Student: The target is a dockerin type I domain-containing protein from Ruminococcus.

Target sequence: MLGDVNNDGNINAVDASSVLAYYAMISTNKDGDFDENQKAAADVDHDGKINAVDASNILSYYAYVSTTKEEVVPMEQFMKKTA

Starting minibinder: SESIAALVDKLRAGMNKFIKIIFETIEMPPDPEERKEVKKQVKAKKKIIHKHLDKGKTQKDPKVKKRVKKGVKQIQDEVDKVDKVVMALKKEAS

In silico complex, binder last:
């Protein structure tokens, strides 16, 4: 599921922090620990890169999820509205 | 118990701390063009975050209050975790 980097069925601050930690690792020439499914879930803007923008997009989705009274749209749909 | 407005302000404070750490990690890549472009995009997402938090302050629904309260605890925990990782990587790179 897009944005569900830890595969727990939720998209929340844990996913945002995981992506940011991964980005910090690869930015300092370390091998990040994401598998192919995690990489696919983390690239929420579909630009082929996993960076701090992806972490910020997950954080913005979590702000939306946490504060909306309406039925929550999936991450894919949220990204289309904010692209 | 705390009002939803007070809880949203706590969530905002936690998200601002997370965003500060994001900006600190943006400085790590060696390519200045990458740093500039990522910084620009994150600034735009910061505005979106605050827009949703502002909407949350006007909510009266108990389900929203519960989600905001959960969000406050979670963001505080994750800020602490990711700050430690980022600080360790900065120290190693220096």
């Amino acid at each position: 599921m897009l944005g569900d980097v830890n595969n727990d069925g939720n998209i929340n601050a844990v996913d945002a922090s995981s992506v940011l930690a991964y980005y910090a690792m690869i930015s300092t020439n370390k091998d990040g620990d994401f598998d192919e499914n995690q990489k696919a879930a983390a690239d929420v803007d579909h630009d082929g890169k996993i960076n701090a923008v992806d972490a910020s997009n997950i954080l913005s989705y979590y702000a939306y999820v946490s504060t909306t009274k309406e039925e929550v749209v999936p991450m894919e749909q949220f990204m289309k509205k904010t692209a | 118990s705390e009002s939803i407005a007070a809880l949203v302000d706590k969530l905002r404070a936690g998200m601002n701390k997370f965003i500060k750490i994001i900006f600190e990690t943006i400085e790590m890549p060696p390519d200045p063009e990458e740093r500039k472009e990522v910084k620009k995009q994150v600034k735009a997402k910061k505005k979106i975050i605050h827009k949703h938090l502002d909407k949350g302050k006007t909510q009266k629904d108990p389900k929203v209050k519960k989600r905001v309260k959960k969000g406050v605890k979670q963001i505080q925990d994750e800020v602490d975790k990711v700050d430690k990782v980022v600080m360790a990587l900065k120290k190693e790179a220096s």

Tutor: All structures and binding outcomes here are computed predictions, not measurements.

Student: Binder Gln74 touches target Asn12 and hydrogen-bonds to Tyr62 and the Ala13 backbone; binder Leu89 meets target Ala24, Met25 and Lys30. Do Gln74Met and Leu89Lys leave binding unchanged?

Tutor: No, predicted binding drops sharply. No reliable complex emerges, so lost hydrogen bonds and repulsion from target Lys30 are only possible explanations.

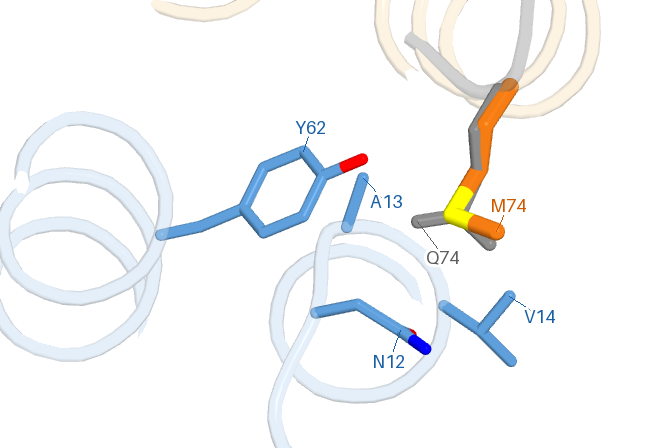
Gln74Met, old side chain gray and new orange, with target Asn12, Ala13, Val14 and Tyr62 in blue. Throughout, dashed lines are the polar contacts of just the one model drawn; the discussion ignores those that don't recur across predictions.

Student: Back on the starting design, Ile75 grazes target Ala13 and Leu59. Explain what Ile75Val with Gln74Asn does.

Tutor: The pair enhances predicted binding and becomes the running best. Asn74 keeps the backbone hydrogen bond, and both new residues rest against target Tyr62. Shorter side chains may fit better here.

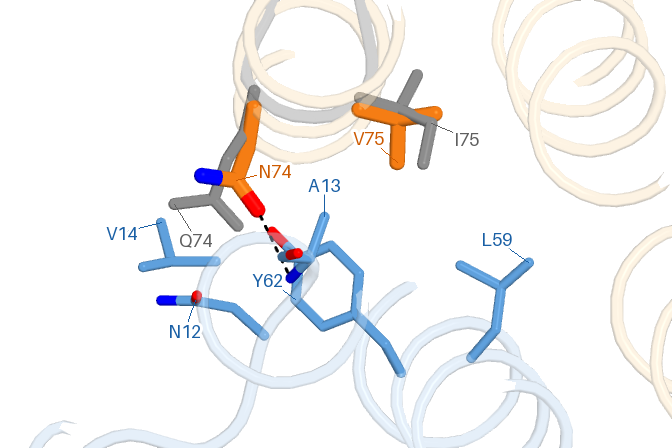
Gln74Asn and Ile75Val near target Asn12, Ala13 and Tyr62.

Student: Glu78 touches target Ala13 and Val14 and hydrogen-bonds to Ser17; binder Val82 meets target Ser17 and Leu20. Is binding enhanced by Glu78His with Val82Asp?

Tutor: No, it is predicted to be greatly diminished. His78 retains only target Val14, while Asp82 hydrogen-bonds to target Ser17 but loses Leu20. Putting charge beside a hydrophobic patch is probably costly.

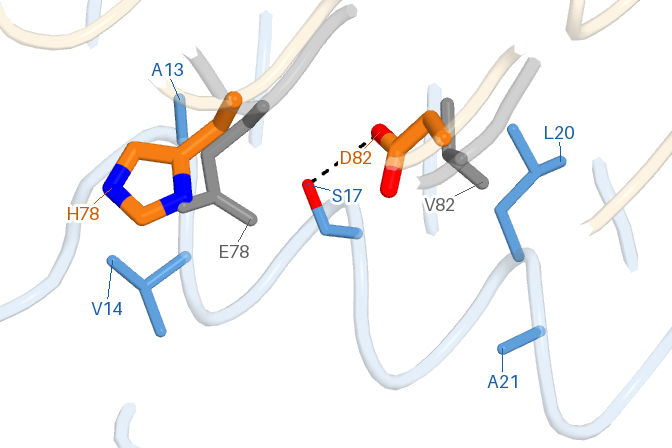
Glu78His and Val82Asp near target Val14, Ser17 and Leu20.

Student: Glu92 forms a salt bridge with target Lys30. What are Glu78Arg and Glu92Asp likely to do?

Tutor: Likely diminish binding severely. The binder cannot be placed reliably, so contacts offer no explanation, though I suspect the charge reversal.

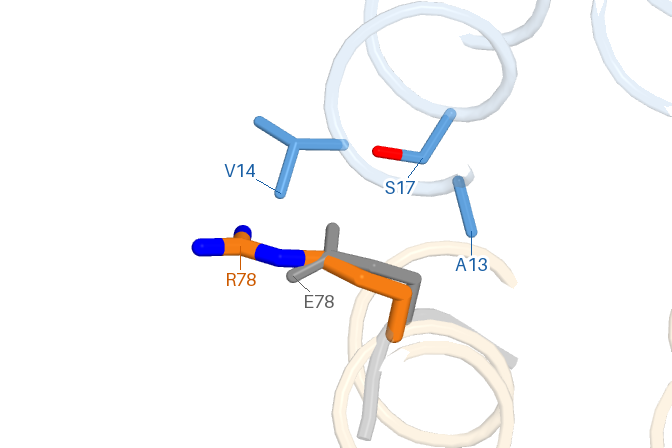
Glu78Arg near target Ala13, Val14 and Ser17.

Student: Gly71 skims target Tyr62 and Ser66, and Asn74 meets target Asn12, Ala13 and Tyr62. Do Gly71Met and Asn74Gln leave binding unchanged?

Tutor: No, modelled binding falls steeply. Met71 lies against target Tyr62 and Ser66, and Gln74 regains its Tyr62 hydrogen bond, but binder Val64 loses target Thr67 and Lys69. The added bulk may displace the binder's third helix.

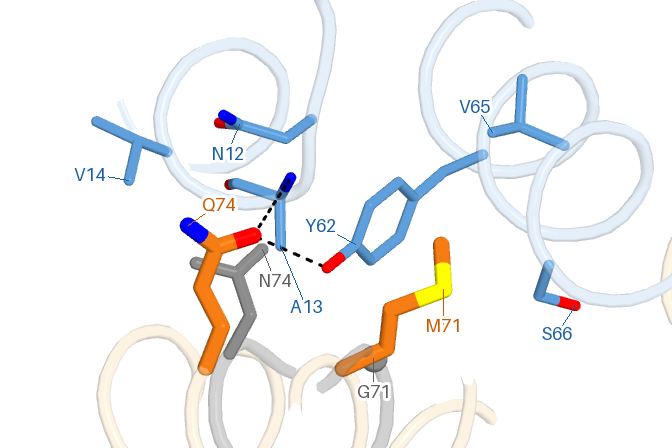
Gly71Met and Asn74Gln near target Asn12, Tyr62 and Ser66.

Student: Phe18 covers target Ala16, Ser17, Leu20 and Leu59; binder loop residue Pro29 meets target Tyr23 and Ser27. Explain what Phe18Gly with Pro29Tyr does.

Tutor: It impairs predicted binding. Tyr29 keeps proline's partners, but Gly18 makes no lasting contact. Removing the ring probably leaves a hydrophobic gap.

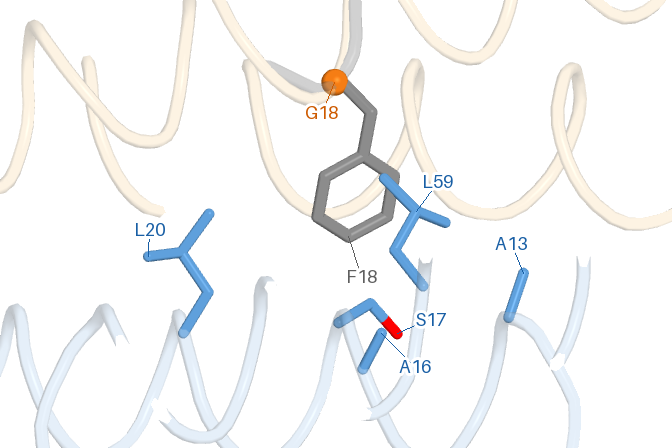
Phe18Gly near target Ala16, Ser17, Leu20 and Leu59.

Student: Binder Glu24 has no stable target contact, and Met28 touches target Ala24. Is binding enhanced by Glu24Ile with Met28Leu?

Tutor: Yes, it is predicted to be, and both join the running best. Leu28 spans target Ala24 and Thr28, and binder Ile21 picks up target Leu20. Ile24 still has no steady partner, so leucine's fit is the likelier cause, though an indirect effect is possible.

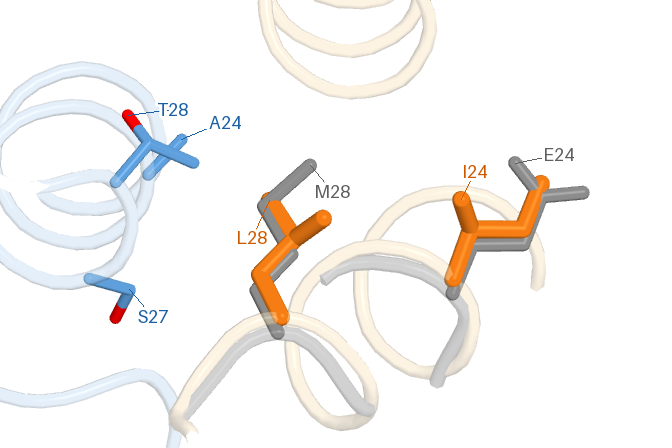
Met28Leu and Glu24Ile, with target Ala24, Ser27 and Thr28.

Student: Glu34 hydrogen-bonds to target Tyr23; His52 meets target Ala63 and Tyr64, with a backbone hydrogen bond to Thr67. What are Phe18Met, Glu34Phe, His52Leu and Asn74Leu likely to do?

Tutor: Likely weaken binding greatly. Leu52 preserves histidine's contacts, but Met18 keeps only target Leu59, and binder positions 34 and 74 lose their hydrogen bonds. These losses may add up.

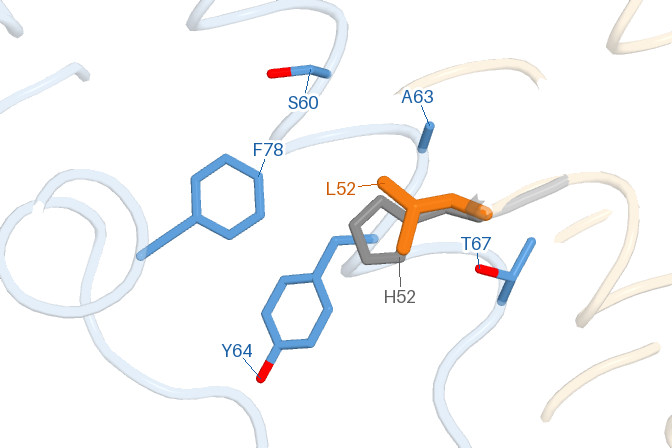
His52Leu near target Ala63, Tyr64 and Thr67.

Student: Binder Lys20 lacks steady contact, and Val85 just brushes target Ala21. Do Lys20Asp and Val85Ile leave binding unchanged?

Tutor: Yes, predicted binding is about the same, so neither is kept. Asp20 stays unengaged, and Ile85's closer contact with target Ala21 apparently adds little.

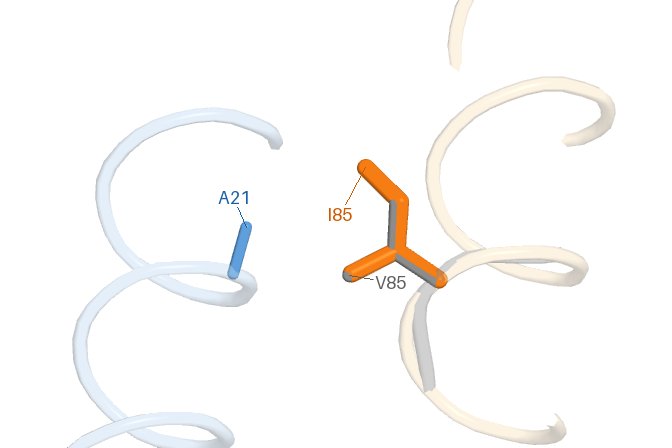
Val85Ile near target Ala21.

Student: Ile22 touches target Leu20 and Ser56, and Val64 touches target Thr67 and Lys69. Is binding enhanced by Ile22Met, Val64Ile, Gly71Ala and Val85Ile together?

Tutor: Yes, computed binding improves, making this the running best. Met22 additionally reaches target Ala55 and Leu59, and Ile64 keeps valine's partners. Ala71 meets target Tyr62, to which binder Asn74 gains a hydrogen bond, and Ile85 meets target Ala21. Snugger packing probably helps, but no single mutation can claim the credit.

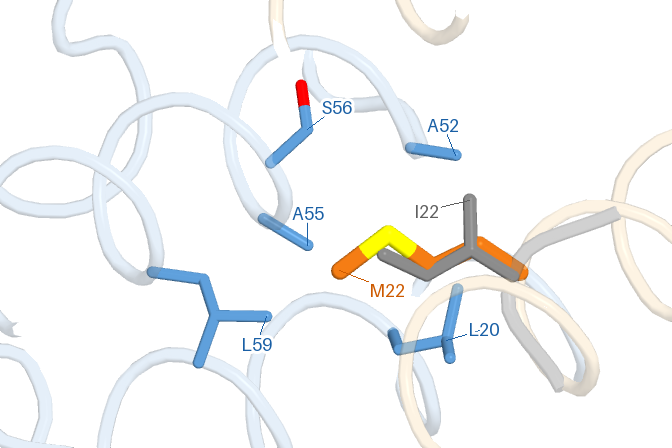
Ile22Met near target Leu20, Ala55, Ser56 and Leu59.

Student: Ile21 rests on target Leu20, and Gln41 on target Val53. What are Ile21Phe and Gln41Phe likely to do?

Tutor: Likely diminish binding. Phe41 keeps its partner, but Phe21 hardly reaches target Leu20, and binder Val82 loses it. The rigid rings may fit poorly.

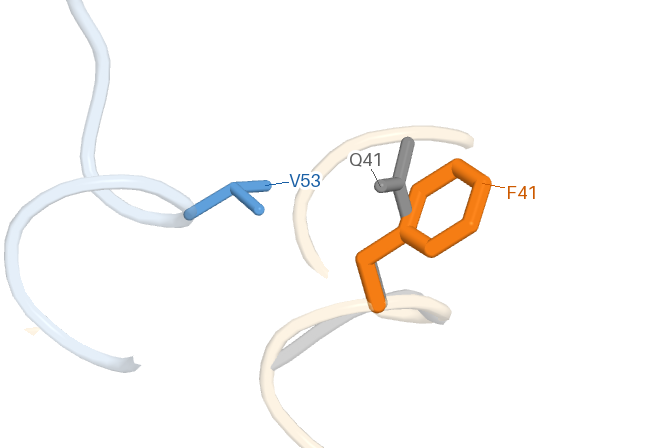
Gln41Phe near target Val53.

Student: Lys70 grazes target Tyr62, while Phe18 still covers its hydrophobic patch. Do Phe18Gly and Lys70Arg leave binding unchanged?

Tutor: No, predicted binding goes down. Arg70 remains peripheral and Gly18 loses the ring's contacts, again suggesting an unfilled space.

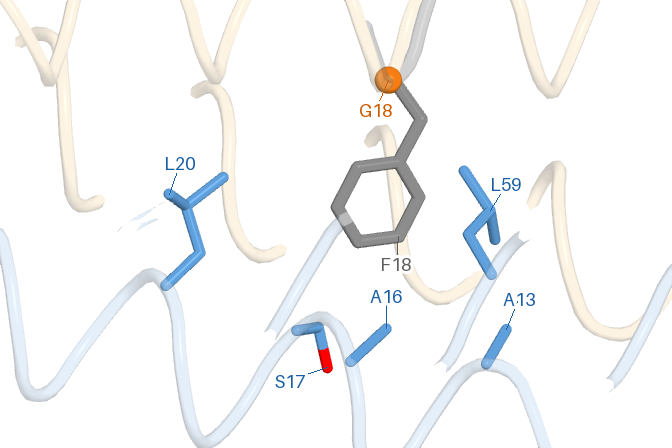
Phe18Gly with target Ala16, Leu20 and Leu59.

Student: Explain what Lys70Arg does alongside Glu92Asp, at the salt bridge to target Lys30.

Tutor: The pair leaves predicted binding essentially unchanged and is not kept. Arg70 still grazes target Tyr62, and Asp92 only brushes target Lys30, so the bridge seems dispensable. That points to Glu78Arg and Phe18Gly as the harmful partners in the earlier rounds.

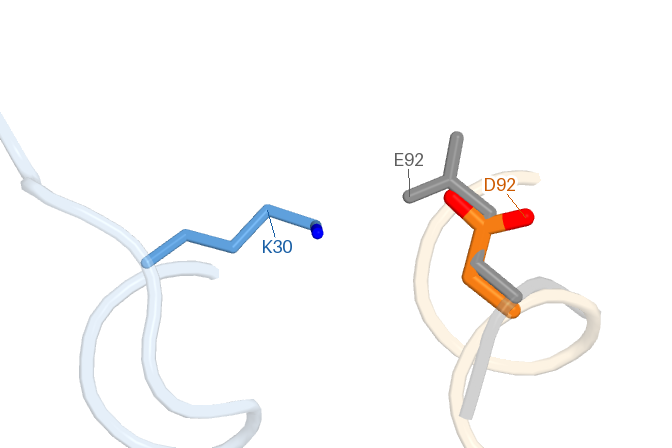
Glu92Asp near target Lys30.

Student: Binder Thr25 touches target Leu20 and Ala24; binder Leu28 touches target Ala24 and Thr28. Is binding enhanced by Thr25Asn with Leu28Gln?

Tutor: No, it is predicted to be much weaker. Asn25 adds target Tyr23, but Gln28 shifts to target Ser27, and binder Glu34 loses its hydrogen bond. Polar amides probably suit this largely nonpolar surface poorly.

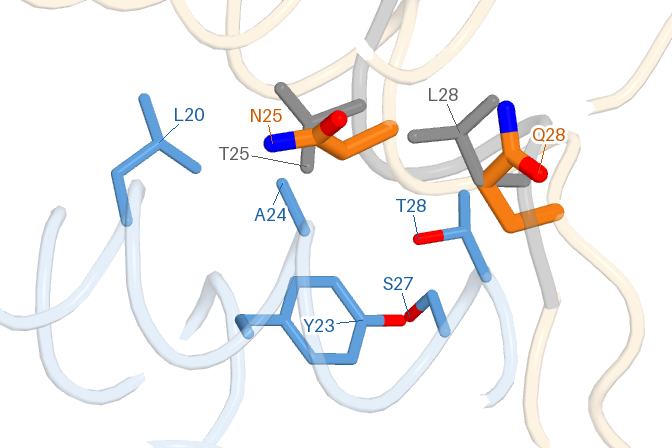
Thr25Asn and Leu28Gln near target Leu20, Tyr23, Ala24 and Ser27.

Student: Ile64 lies against target Thr67 and Lys69, and Glu92 still pairs with target Lys30. What are Ile64Ser and Glu92Asn likely to do?

Tutor: Likely reduce binding. Ser64 only skims target Ser66 and Lys69, Asn92 has no steady partner, and binder Arg67 loses its hydrogen bond to the target's Val65 backbone. Serine may be too small to support this edge.

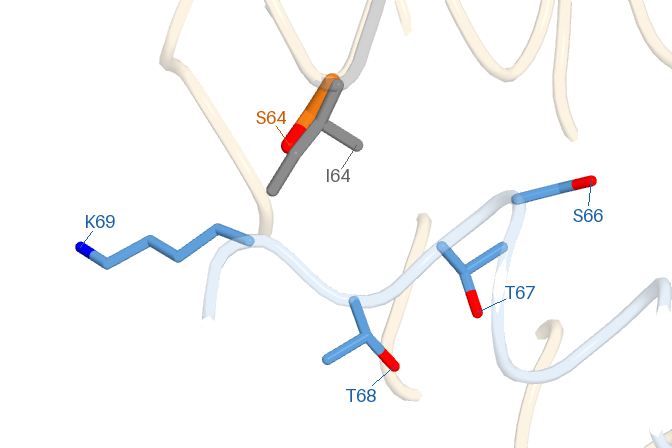
Ile64Ser near target Ser66, Thr67 and Lys69.

Student: Ile21 still meets target Leu20, and Glu78 hydrogen-bonds to target Ser17. Do Ile21Val and Glu78Phe leave binding unchanged?

Tutor: No, modelled binding declines. Val21 keeps its partner, and the new ring touches target Ala13 and Val14 but cannot replace the bond to Ser17. Binder Asn74 also loses its bond to target Tyr62. Those polar losses may explain it.

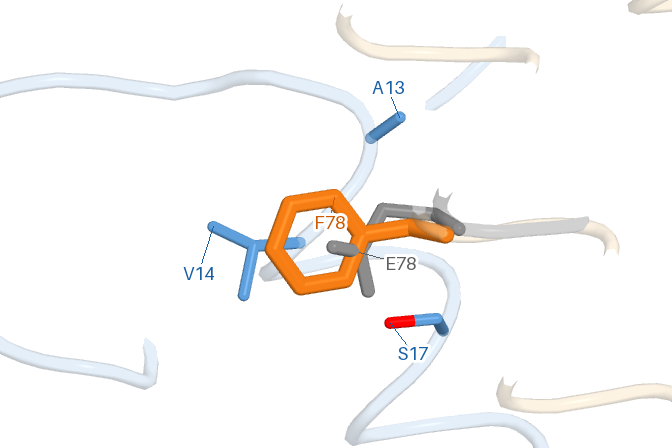
Glu78Phe near target Ala13, Val14 and Ser17.

Student: With Leu28 on target Ala24 and Thr28, and Glu92 in its salt bridge, explain what Leu28Ile and Glu92Val do.

Tutor: They impair predicted binding. Ile28 trades target Ala24 for Ser27, and Val92 scarcely reaches target Lys30. Isoleucine's branching may fit less well, though the lost negative charge could also matter.

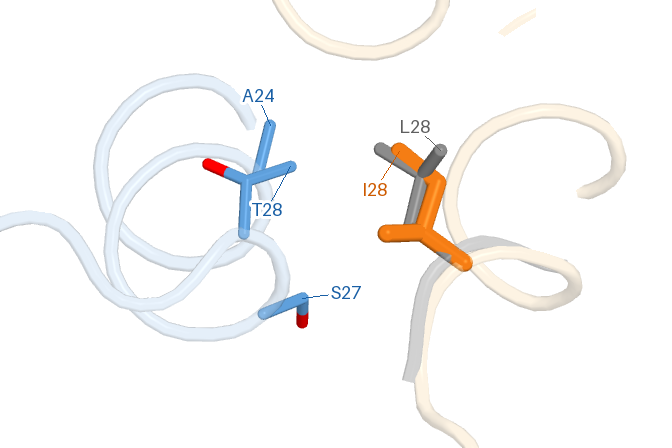
Leu28Ile near target Ala24, Ser27 and Thr28.

Student: Met15 nestles against target Leu59, Tyr62 and Ala63, and Glu34 hydrogen-bonds to target Tyr23. Is binding enhanced by Met15Arg with Glu34Ala?

Tutor: No, a large loss is predicted. Arg15 keeps only target Leu59, hydrogen-bonding to its backbone, and Ala34 loses contact. Charge in a hydrophobic site and the missing bond to target Tyr23 could both contribute.

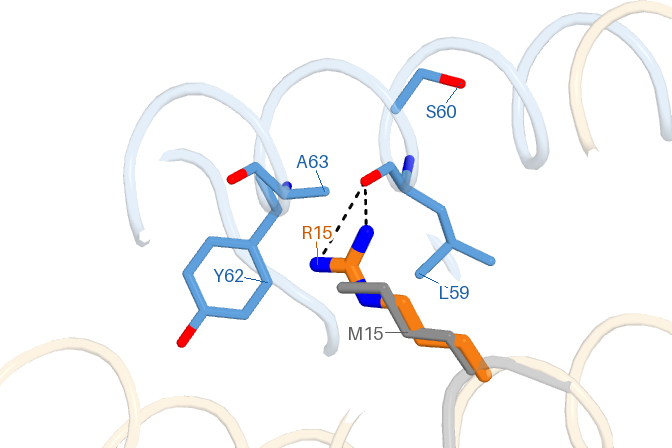
Met15Arg near target Leu59, Tyr62 and Ala63.

Student: Which design is best overall?

Tutor: The one from round ten, predicted to bind far better than the start. It carries Ile22Met, Glu24Ile, Met28Leu, Val64Ile, Gly71Ala, Gln74Asn, Ile75Val and Val85Ile.

Final sequence: SESIAALVDKLRAGMNKFIKIMFITIELPPDPEERKEVKKQVKAKKKIIHKHLDKGKTQKDPKIKKRVKKAVKNVQDEVDKVDKIVMALKKEAS

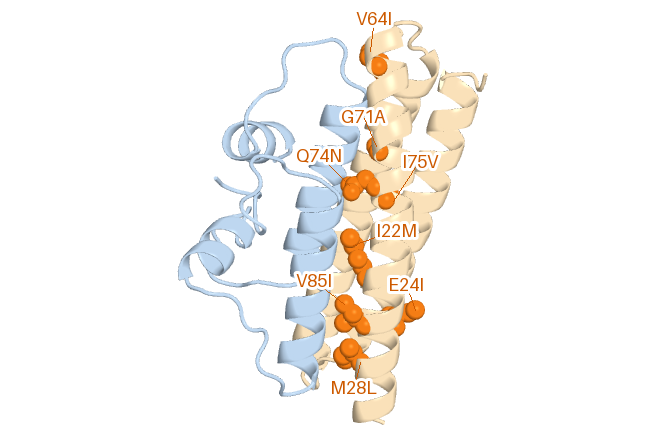
The final complex, target pale blue and binder pale orange, with side chains that differ from the start as orange spheres.

Student: What does this target want from a binder?

Tutor: The predictions favor a hydrophobic center, with binder Met15, Phe18 and Met22 covering the surface around target Leu20 and Leu59. Around it they favor aliphatic side chains at binder positions 21, 28, 64, 82 and 89, and compact Ala71 and Val75 against target Tyr62. They also favor keeping hydrogen bonds: Glu34 to target Tyr23, Asn74 to target Ala13 and Tyr62, and Glu78 to target Ser17. The Glu92 salt bridge looks less important.

Because the mutations come in groups, each preference is an inference. Still, the predictions argue against removing the ring at binder position 18, crowding position 71, replacing those three hydrogen-bonding side chains with nonpolar ones, or putting charged or polar groups on the hydrophobic patches.